Scientist: The target is a bacterial protein containing a transcription factor zinc-finger domain, a kind of small fold typically built around a bound zinc ion. The binder is an antibody Fv, and each chain is numbered sequentially as shown.
Target: MPLDYYEDDDDKGSAGRGGRKDFDCPECSANNPLDDALADGQEVLCNYCGCSFLVKATDDGRFKFREI
Starting design, heavy chain (H:) and light chain (L:): VH: QVQLPESGPRLVKPSETLSLTCSVSGESINKKGYIWTWIRQHPGKGLEWIGNIYPSGRALYSPSLKTRLTISIDTSKNQFYLRLNSATAADTAVYYCARLIVESLPGEGSALYFDVWGQGTTVTVSS VL: DIVMTQSPLSLPVTPGEPASISCRSSQSLLDIFGLTNLDWYLQKPGQSPQLLIYLVSKRASGVPDRFSGSGSGTYFTLKISRVEAEDVGVYYCMQPGFLPITFGQGTKVEIK

Backbone model:
Amino acid sequence: MPLDYYEDDDDKGSAGRGGRKDFDCPECSANNPLDDALADGQEVLCNYCGCSFLVKATDDGRFKFREI
Amino acid sequence: QVQLPESGPRLVKPSETLSLTCSVSGESINKKGYIWTWIRQHPGKGLEWIGNIYPSGRALYSPSLKTRLTISIDTSKNQFYLRLNSATAADTAVYYCARLIVESLPGEGSALYFDVWGQGTTVTVSS
Amino acid sequence: DIVMTQSPLSLPVTPGEPASISCRSSQSLLDIFGLTNLDWYLQKPGQSPQLLIYLVSKRASGVPDRFSGSGSGTYFTLKISRVEAEDVGVYYCMQPGFLPITFGQGTKVEIK
Repeated sequence: MPLDYYEDDDDKGSAGRGGRKDFDCPECSANNPLDDALADGQEVLCNYCGCSFLVKATDDGRFKFREI
Repeated sequence: QVQLPESGPRLVKPSETLSLTCSVSGESINKKGYIWTWIRQHPGKGLEWIGNIYPSGRALYSPSLKTRLTISIDTSKNQFYLRLNSATAADTAVYYCARLIVESLPGEGSALYFDVWGQGTTVTVSS
Repeated sequence: DIVMTQSPLSLPVTPGEPASISCRSSQSLLDIFGLTNLDWYLQKPGQSPQLLIYLVSKRASGVPDRFSGSGSGTYFTLKISRVEAEDVGVYYCMQPGFLPITFGQGTKVEIK
């Protein structure tokens, strides 16, 4: 079963219009800028380690990541 | 103070397996943002990256060594390991373990650098 | 593989004078995020390598300000504004941003 990785308080990105536009890779911690704000149901790729994740929004307005 | 002593046999016979241990002290091997790395230096020559391992156990290998190479980690012992099968004289080198820092730059990507190196251990492959 | 080529390979210096080492990569080191990872390491005689510069121009903790890095794309420079006797050793550039990680062949700096 893939593990879900929960965003912590240190995962603040370049905040801007339309929400958060980056993520820190749950596997390697590398910051990955995004063209569009992070969104529920989005698939993201860490450009540094090559892992991919499914993004799910949580009830508290944070995100969790499931390796796919 | 983080230290990364390397240990293992200094003399390896050709065709045998070169095996080394890096013992991490002063820090947990299982912390976020650290990648554990093997690097070697041939006599009178420069540095060559061997491979990386993450705390999860996922490893990345130099393509030139990949077919003979295994890197593993034991977080309960705070150690990571190098195994290089079918050793030849060309594997004679000083072997270093090192910590690769992944420094998140929010919205901008990441800096990558080796901030801590072991003292190095010489391995000679000779009959 | 990105080949890193240093020049010169041997650099005799006089204490108090400036020194400059170049590093050229076979491909641009600018990543898709607009960031460049290019590091410099010094290996003093009988020691392990130690970090001097990362991200092209940022000095590591404890590194004197006489060391500076610059460059972009495929061409990078390490400068020592006033060489001291403790600066002798082999200097390596390294790119960690594209796998496999690759080093330059080294520049030996020694007092003439």
Where does the antibody sit?

Colleague: Mostly around the target's Asn31 and Tyr48, with the third heavy-chain loop doing much of the work. H:Gly107, H:Glu108 and H:Gly109 all use their backbones to hydrogen-bond Asn31. Nearby, H:Tyr54 packs against Glu27 and Cys28, and L:Phe33 covers Pro33 and Tyr48. All of this is computed: the structures are predicted, and each variant is judged from its modelled interface, not from a measurement. Whether any of these designs really binds is unknown.

Scientist: This design is the first parent, then. H:Leu105 only grazes the target's Asn31. Would H:Leu105Val damage the interface?

Colleague: Yes, predicted binding suffers, so the parent stays as it is. Val105 still just grazes Asn31. The side chain of H:Ser104 gains a hydrogen bond to Asn31's backbone, but L:Ile32 no longer packs on Asn47. Valine is slightly smaller than leucine, which may matter, though the contacts don't settle it.

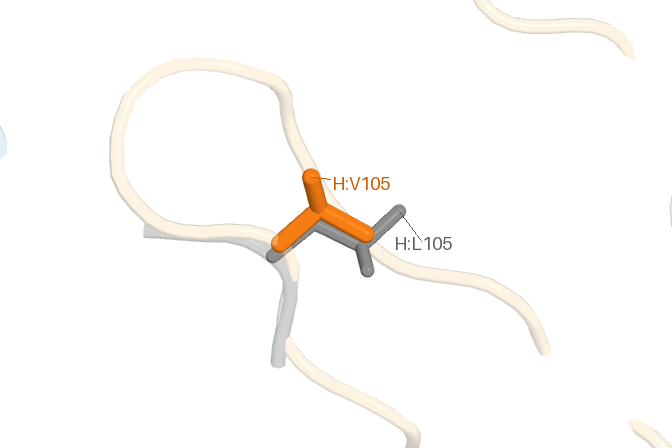
H:Leu105Val, with the old side chain in gray and the new one in orange; no target residue is close enough to be drawn in blue. Throughout, dashed lines are the polar contacts of just the one model drawn; a bond that most other predictions lack is treated as absent in the text.

Scientist: Take H:Ser104Gly/H:Leu105Met. Ser104 hydrogen-bonds the target's Asp24, and Leu105 grazes Asn31. Would the complex be more or less stable?

Colleague: Less stable, by prediction, and the parent is kept. The model doesn't place either new residue reliably, so there are no new contacts to read. Glycine has no side chain to replace serine's polar one, which is a plausible part of the loss, but the pair can't be separated.

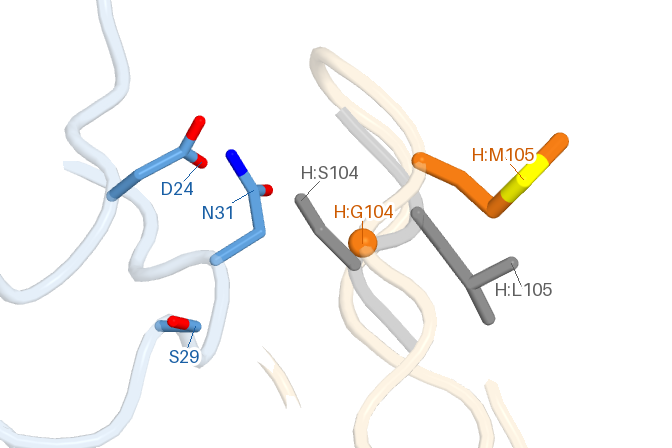
H:Ser104Gly/H:Leu105Met, with target residues Asp24, Ser29 and Asn31.

Scientist: Does binding survive H:Gly107Leu/L:Leu99Tyr? Gly107 hydrogen-bonds Asp22 and Asn31 through its backbone, while L:Leu99 has no steady contact with the target.

Colleague: Yes, and it is predicted to improve, so both replacements join the parent. Leu107 keeps the backbone bonds and now packs on Ser14, Lys21 and Asp22. L:Tyr99 only brushes Tyr48. The likely reason is the added side chain at 107, though neither replacement is tested alone.

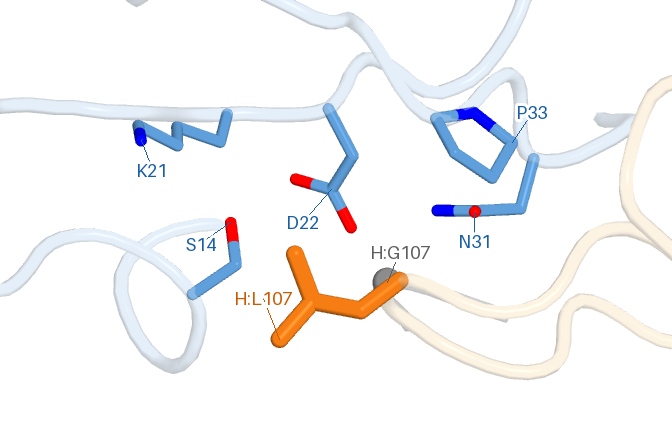
H:Gly107Leu, with target residues Ser14, Lys21, Asp22, Asn31 and Pro33.

Scientist: Now L:Phe33Pro. The phenylalanine packs on the target's Asn32, Pro33, Asn47 and Tyr48. Does losing it harm the interface?

Colleague: No, the replacement is expected to benefit binding, and the parent takes it on. Pro33 of the light chain still packs on the target's Pro33, Asn47 and Tyr48, giving up only Asn32. Proline is smaller but also nonpolar, which probably explains why most of the packing survives. The contacts don't show why the variant does better, but as a single replacement it owns the predicted gain.

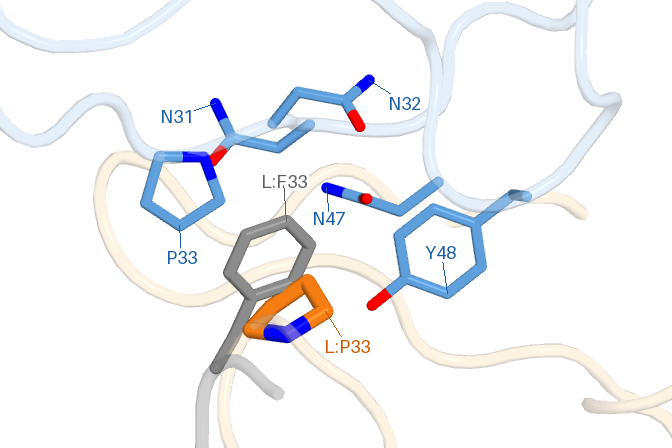
L:Phe33Pro, with target residues Asn31, Asn32, Pro33, Asn47 and Tyr48.

Scientist: With H:Ser104Gly/H:Leu107Phe, is the complex more or less stable? Ser104 holds Asp24; Leu107 packs on Lys21 and Asp22 and keeps its backbone bonds to Asp22 and Asn31.

Colleague: Much less stable in the predictions, so the parent is unchanged. Phe107 keeps every contact Leu107 had. Gly104, though, loses the bond to Asp24 and merely grazes Asn31, and H:Glu108 drops its backbone bond to Asn31. The missing serine side chain is a reasonable suspect, but phenylalanine isn't cleared.

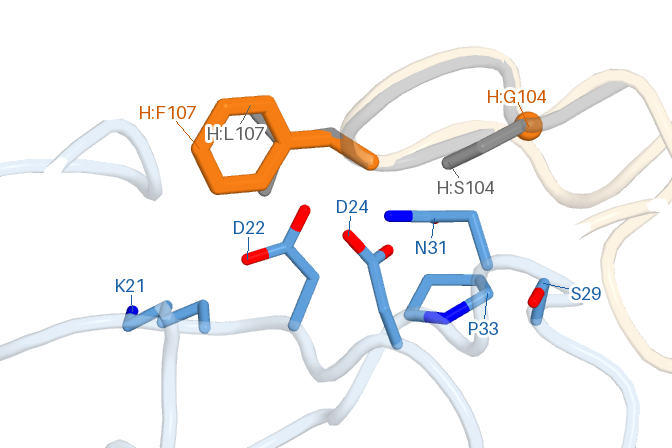
H:Ser104Gly/H:Leu107Phe, with target residues Lys21, Asp22, Asp24, Ser29, Asn31 and Pro33.

Scientist: Does binding survive H:Leu105Pro/H:Leu107Gly? Leu105 grazes Asn31, and Leu107 has the packing and backbone bonds you just described.

Colleague: No, it is predicted to weaken badly, and the parent stands. Pro105 still grazes Asn31. Gly107 keeps the backbone bonds but loses the packing on Lys21 and Asp22, as expected without a side chain. H:Ser104 trades Asp24 for the backbones of Ser29 and Asn31, and those extra bonds don't rescue the variant.

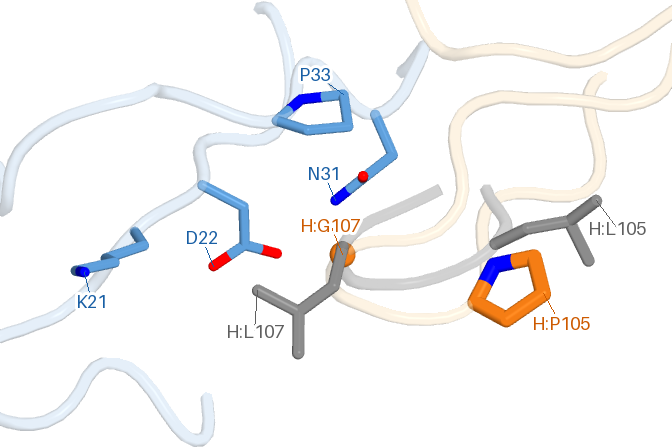
H:Leu105Pro/H:Leu107Gly, with target residues Lys21, Asp22, Asn31 and Pro33.

Scientist: H:Ser110 packs on Ala30 and Tyr48, bonds Asn31's backbone through its side chain, and bonds Tyr48 through its own backbone. Would H:Ser110Tyr damage that?

Colleague: Yes, predicted binding suffers heavily, so the parent keeps its serine. The model gives no trustworthy placement for Tyr110. Tyrosine is far bulkier than serine, and probably too large for such a closely packed spot.

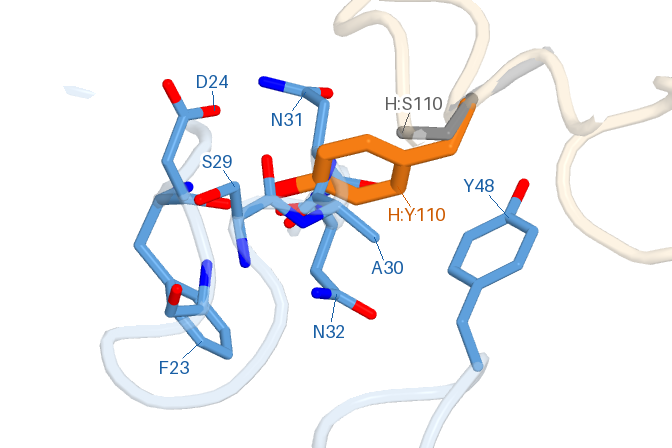
H:Ser110Tyr laid onto the earlier design's pose, with target residues including Ala30, Asn31 and Tyr48.

Scientist: What about H:Pro106Leu/H:Ser110Asn: more stable or less? Pro106 grazes Asp22 and Asn31, and Ser110 has the contacts we just covered.

Colleague: Far less stable, as modelled, and the parent doesn't change. Neither new residue has a dependable position. Asparagine is polar like serine but larger, so size may again be the trouble at 110, with the change at 106 a possible contributor.

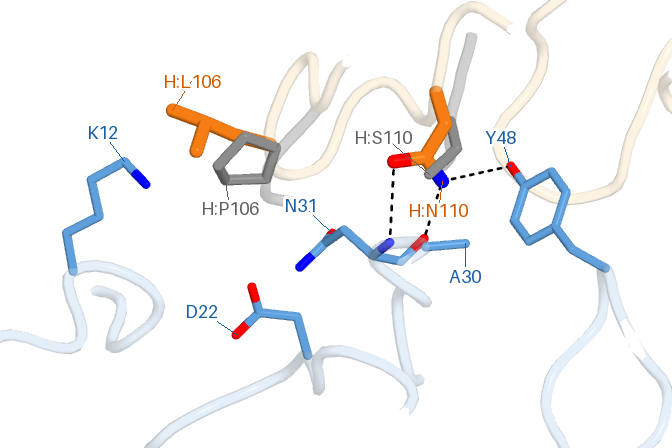
H:Pro106Leu/H:Ser110Asn, with target residues Lys12, Asp22, Ala30, Asn31 and Tyr48.

Scientist: On the light chain, does binding survive L:Ile32Gln/L:Asn37Gln? Ile32 packs on Asn47, and Asn37 grazes Tyr48.

Colleague: Yes, predicted binding is about the same. With no clear gain, the pair isn't carried forward. Gln32 still packs on Asn47 and Gln37 still grazes Tyr48, while H:Tyr54 picks up Cys49. Glutamine is polar, as is Asn47, so the swap at 32 is plausibly tolerated.

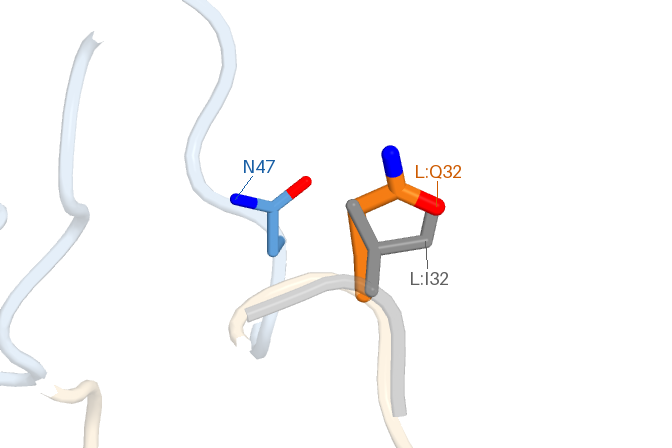
L:Ile32Gln, with target residue Asn47.

Scientist: H:Gly109 bonds Asn31 through its backbone. Does H:Gly109Trp harm the interface?

Colleague: Yes, severely, according to the predictions, and the parent keeps glycine. Trp109 can't be placed with confidence. Swapping the smallest residue for the largest probably crowds the loop where it meets Asn31.

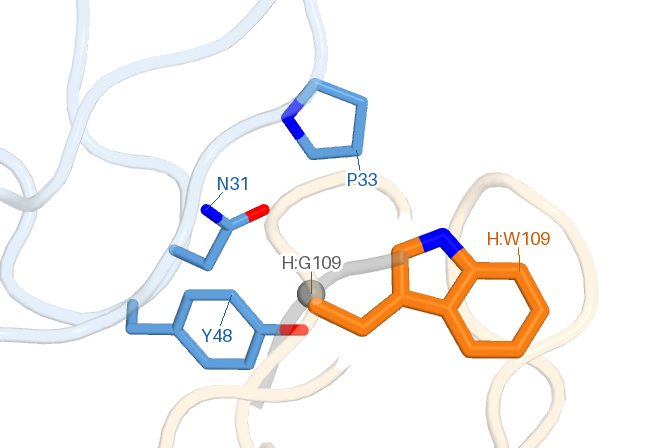
H:Gly109Trp laid onto the earlier design's pose, with target residues Asn31, Pro33 and Tyr48.

Scientist: And H:Leu107Asn/H:Gly109Ile? Leu107 packs on Lys21 and Asp22, and both residues bond Asn31 through their backbones. More stable or less?

Colleague: Much less stable, by prediction; the parent holds. Both positions lack a reliable pose. Isoleucine's bulk at 109 is a likely problem, but this variant can't separate it from the asparagine.

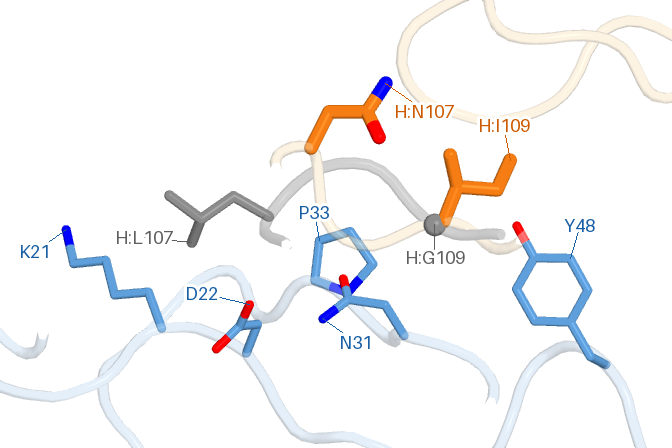
H:Leu107Asn/H:Gly109Ile laid onto the earlier design's pose, with target residues Lys21, Asp22, Asn31, Pro33 and Tyr48.

Scientist: Does binding come through H:Leu107Asn/H:Leu112Ser intact? Here Leu107 has the same role, and Leu112 packs on Tyr48.

Colleague: No, it is expected to weaken, though less drastically, and the parent remains. Asn107 keeps its backbone bonds and packs on Asp22, but not Lys21. Ser112 has no steady contact. Losing leucine's greasy surface against aromatic Tyr48 likely costs something, as may the change at 107.

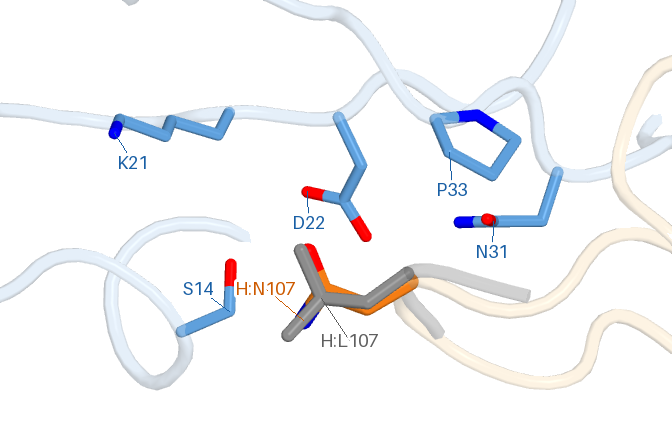
H:Leu107Asn, with target residues Ser14, Lys21, Asp22, Asn31 and Pro33.

Scientist: Would H:Ser104Asn/H:Gly109Thr damage the interface? Ser104 bonds Asp24, and Gly109 bonds Asn31 through its backbone.

Colleague: Yes, predicted binding drops sharply, so neither replacement is kept. Neither residue is placed reliably. Both new side chains are larger than the old ones, which may be the difficulty, but the blame can't be divided.

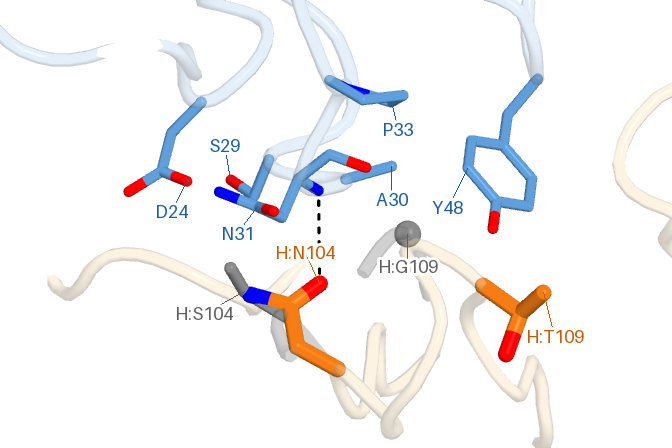
H:Ser104Asn/H:Gly109Thr, with target residues Asp24, Ser29, Ala30, Asn31, Pro33 and Tyr48.

Scientist: H:Tyr34Arg/H:Leu60Ser changes two residues with no steady target contact. More stable or less?

Colleague: More stable, by prediction, and both enter the parent. Neither Arg34 nor Ser60 touches the target steadily either. H:Tyr54 does add packing on Cys49, but the light-chain glutamine pair showed that same gain without improving. The contacts leave this result unexplained.

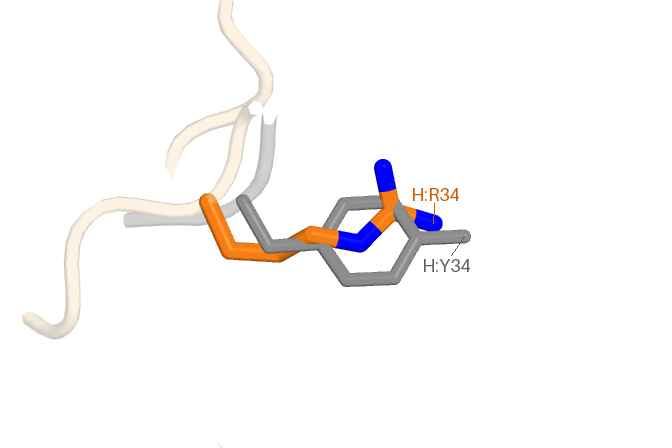
H:Tyr34Arg; no target residue is close enough to be drawn.

Scientist: Does binding survive H:Val102Ala/L:Leu35Ile? Val102 packs on Ala30, and L:Leu35 grazes Tyr48.

Colleague: No, it is predicted to weaken greatly, and the parent is retained. Ala102 only skims Cys28, Ser29 and Ala30, probably because it is smaller. L:Ile35 still grazes Tyr48. H:Ser110 loses its bond to Asn31's backbone, and a new salt bridge from H:Lys32 to Asp9 doesn't make up for it.

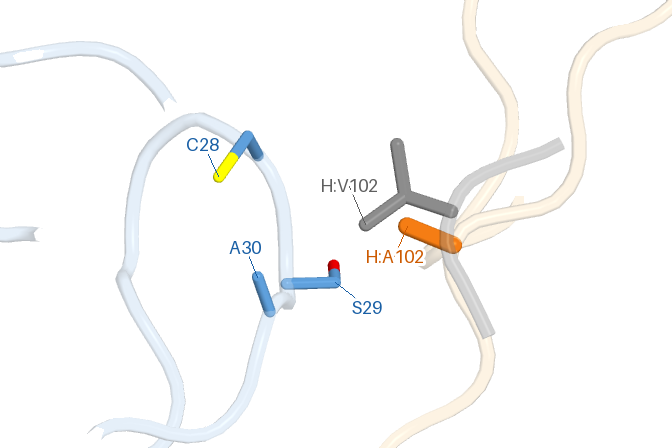
H:Val102Ala, with target residues Cys28, Ser29 and Ala30.

Scientist: H:Gly33 bonds Ser29 through its backbone, and Ser110 sits against Ala30, Asn31 and Tyr48. Would H:Gly33Leu/H:Ser110Trp do damage?

Colleague: Yes, predicted binding falls steeply, and the parent is untouched. Neither residue gets a confident position. Tryptophan's bulk at 110 is a likely cause, but leucine at 33 could share it.

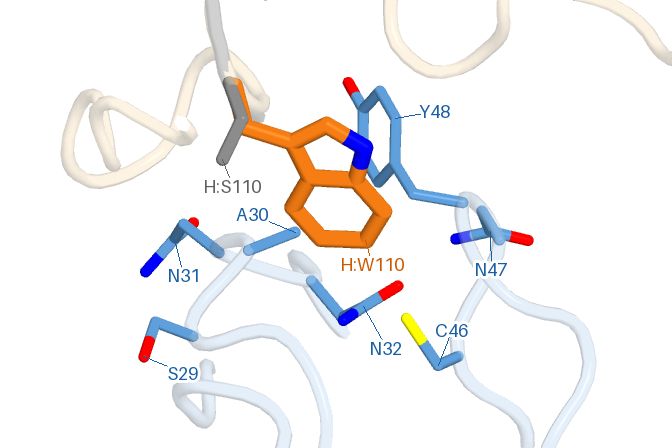
H:Gly33Leu/H:Ser110Trp, showing H:Ser110Trp laid onto the earlier design's pose, with target residues including Ala30, Asn31 and Tyr48.

Scientist: So which design comes out best?

Colleague: The parent carrying H:Gly107Leu, L:Leu99Tyr, L:Phe33Pro, H:Tyr34Arg and H:Leu60Ser. It is predicted to be far better than the start. Its model also shows H:Arg58 in a salt bridge with Glu67 and L:Asp31 hydrogen-bonding Tyr48, though no single replacement can be credited with either.
Best design: VH: QVQLPESGPRLVKPSETLSLTCSVSGESINKKGRIWTWIRQHPGKGLEWIGNIYPSGRASYSPSLKTRLTISIDTSKNQFYLRLNSATAADTAVYYCARLIVESLPLEGSALYFDVWGQGTTVTVSS VL: DIVMTQSPLSLPVTPGEPASISCRSSQSLLDIPGLTNLDWYLQKPGQSPQLLIYLVSKRASGVPDRFSGSGSGTYFTLKISRVEAEDVGVYYCMQPGFYPITFGQGTKVEIK

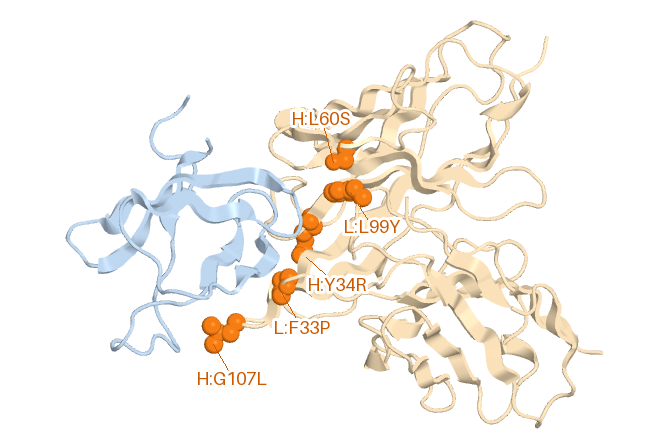
The whole final complex, with the target in pale blue, the binder in pale orange, and side chains that differ from the start as orange spheres.

Scientist: What does this target want from a binder?

Colleague: The predictions favor a close-fitting third heavy-chain loop around Asn31 and Tyr48. Keep H:109 as glycine and H:110 as serine: every larger residue tried there goes with a steep loss, and tryptophan at 109 and tyrosine at 110 fail on their own. At H:107, favor a leucine that can pack beside Lys21 and Asp22. Glycine and asparagine look poorer and phenylalanine is unproven, though each was tested alongside another change.

Keep a small hydroxyl side chain at H:104 for Asp24, and nonpolar ones at H:102 for Ala30 and H:112 for Tyr48; the evidence for all three comes from paired changes. Leucine is also the safer choice at H:105, despite its faint contact. On the light chain, a compact proline at 33 suits the Pro33, Asn47 and Tyr48 surface, while position 32 seems to accept either isoleucine or glutamine. Above all, avoid bulk where the loop runs close to the target, and don't assume that an extra contact means a better binder.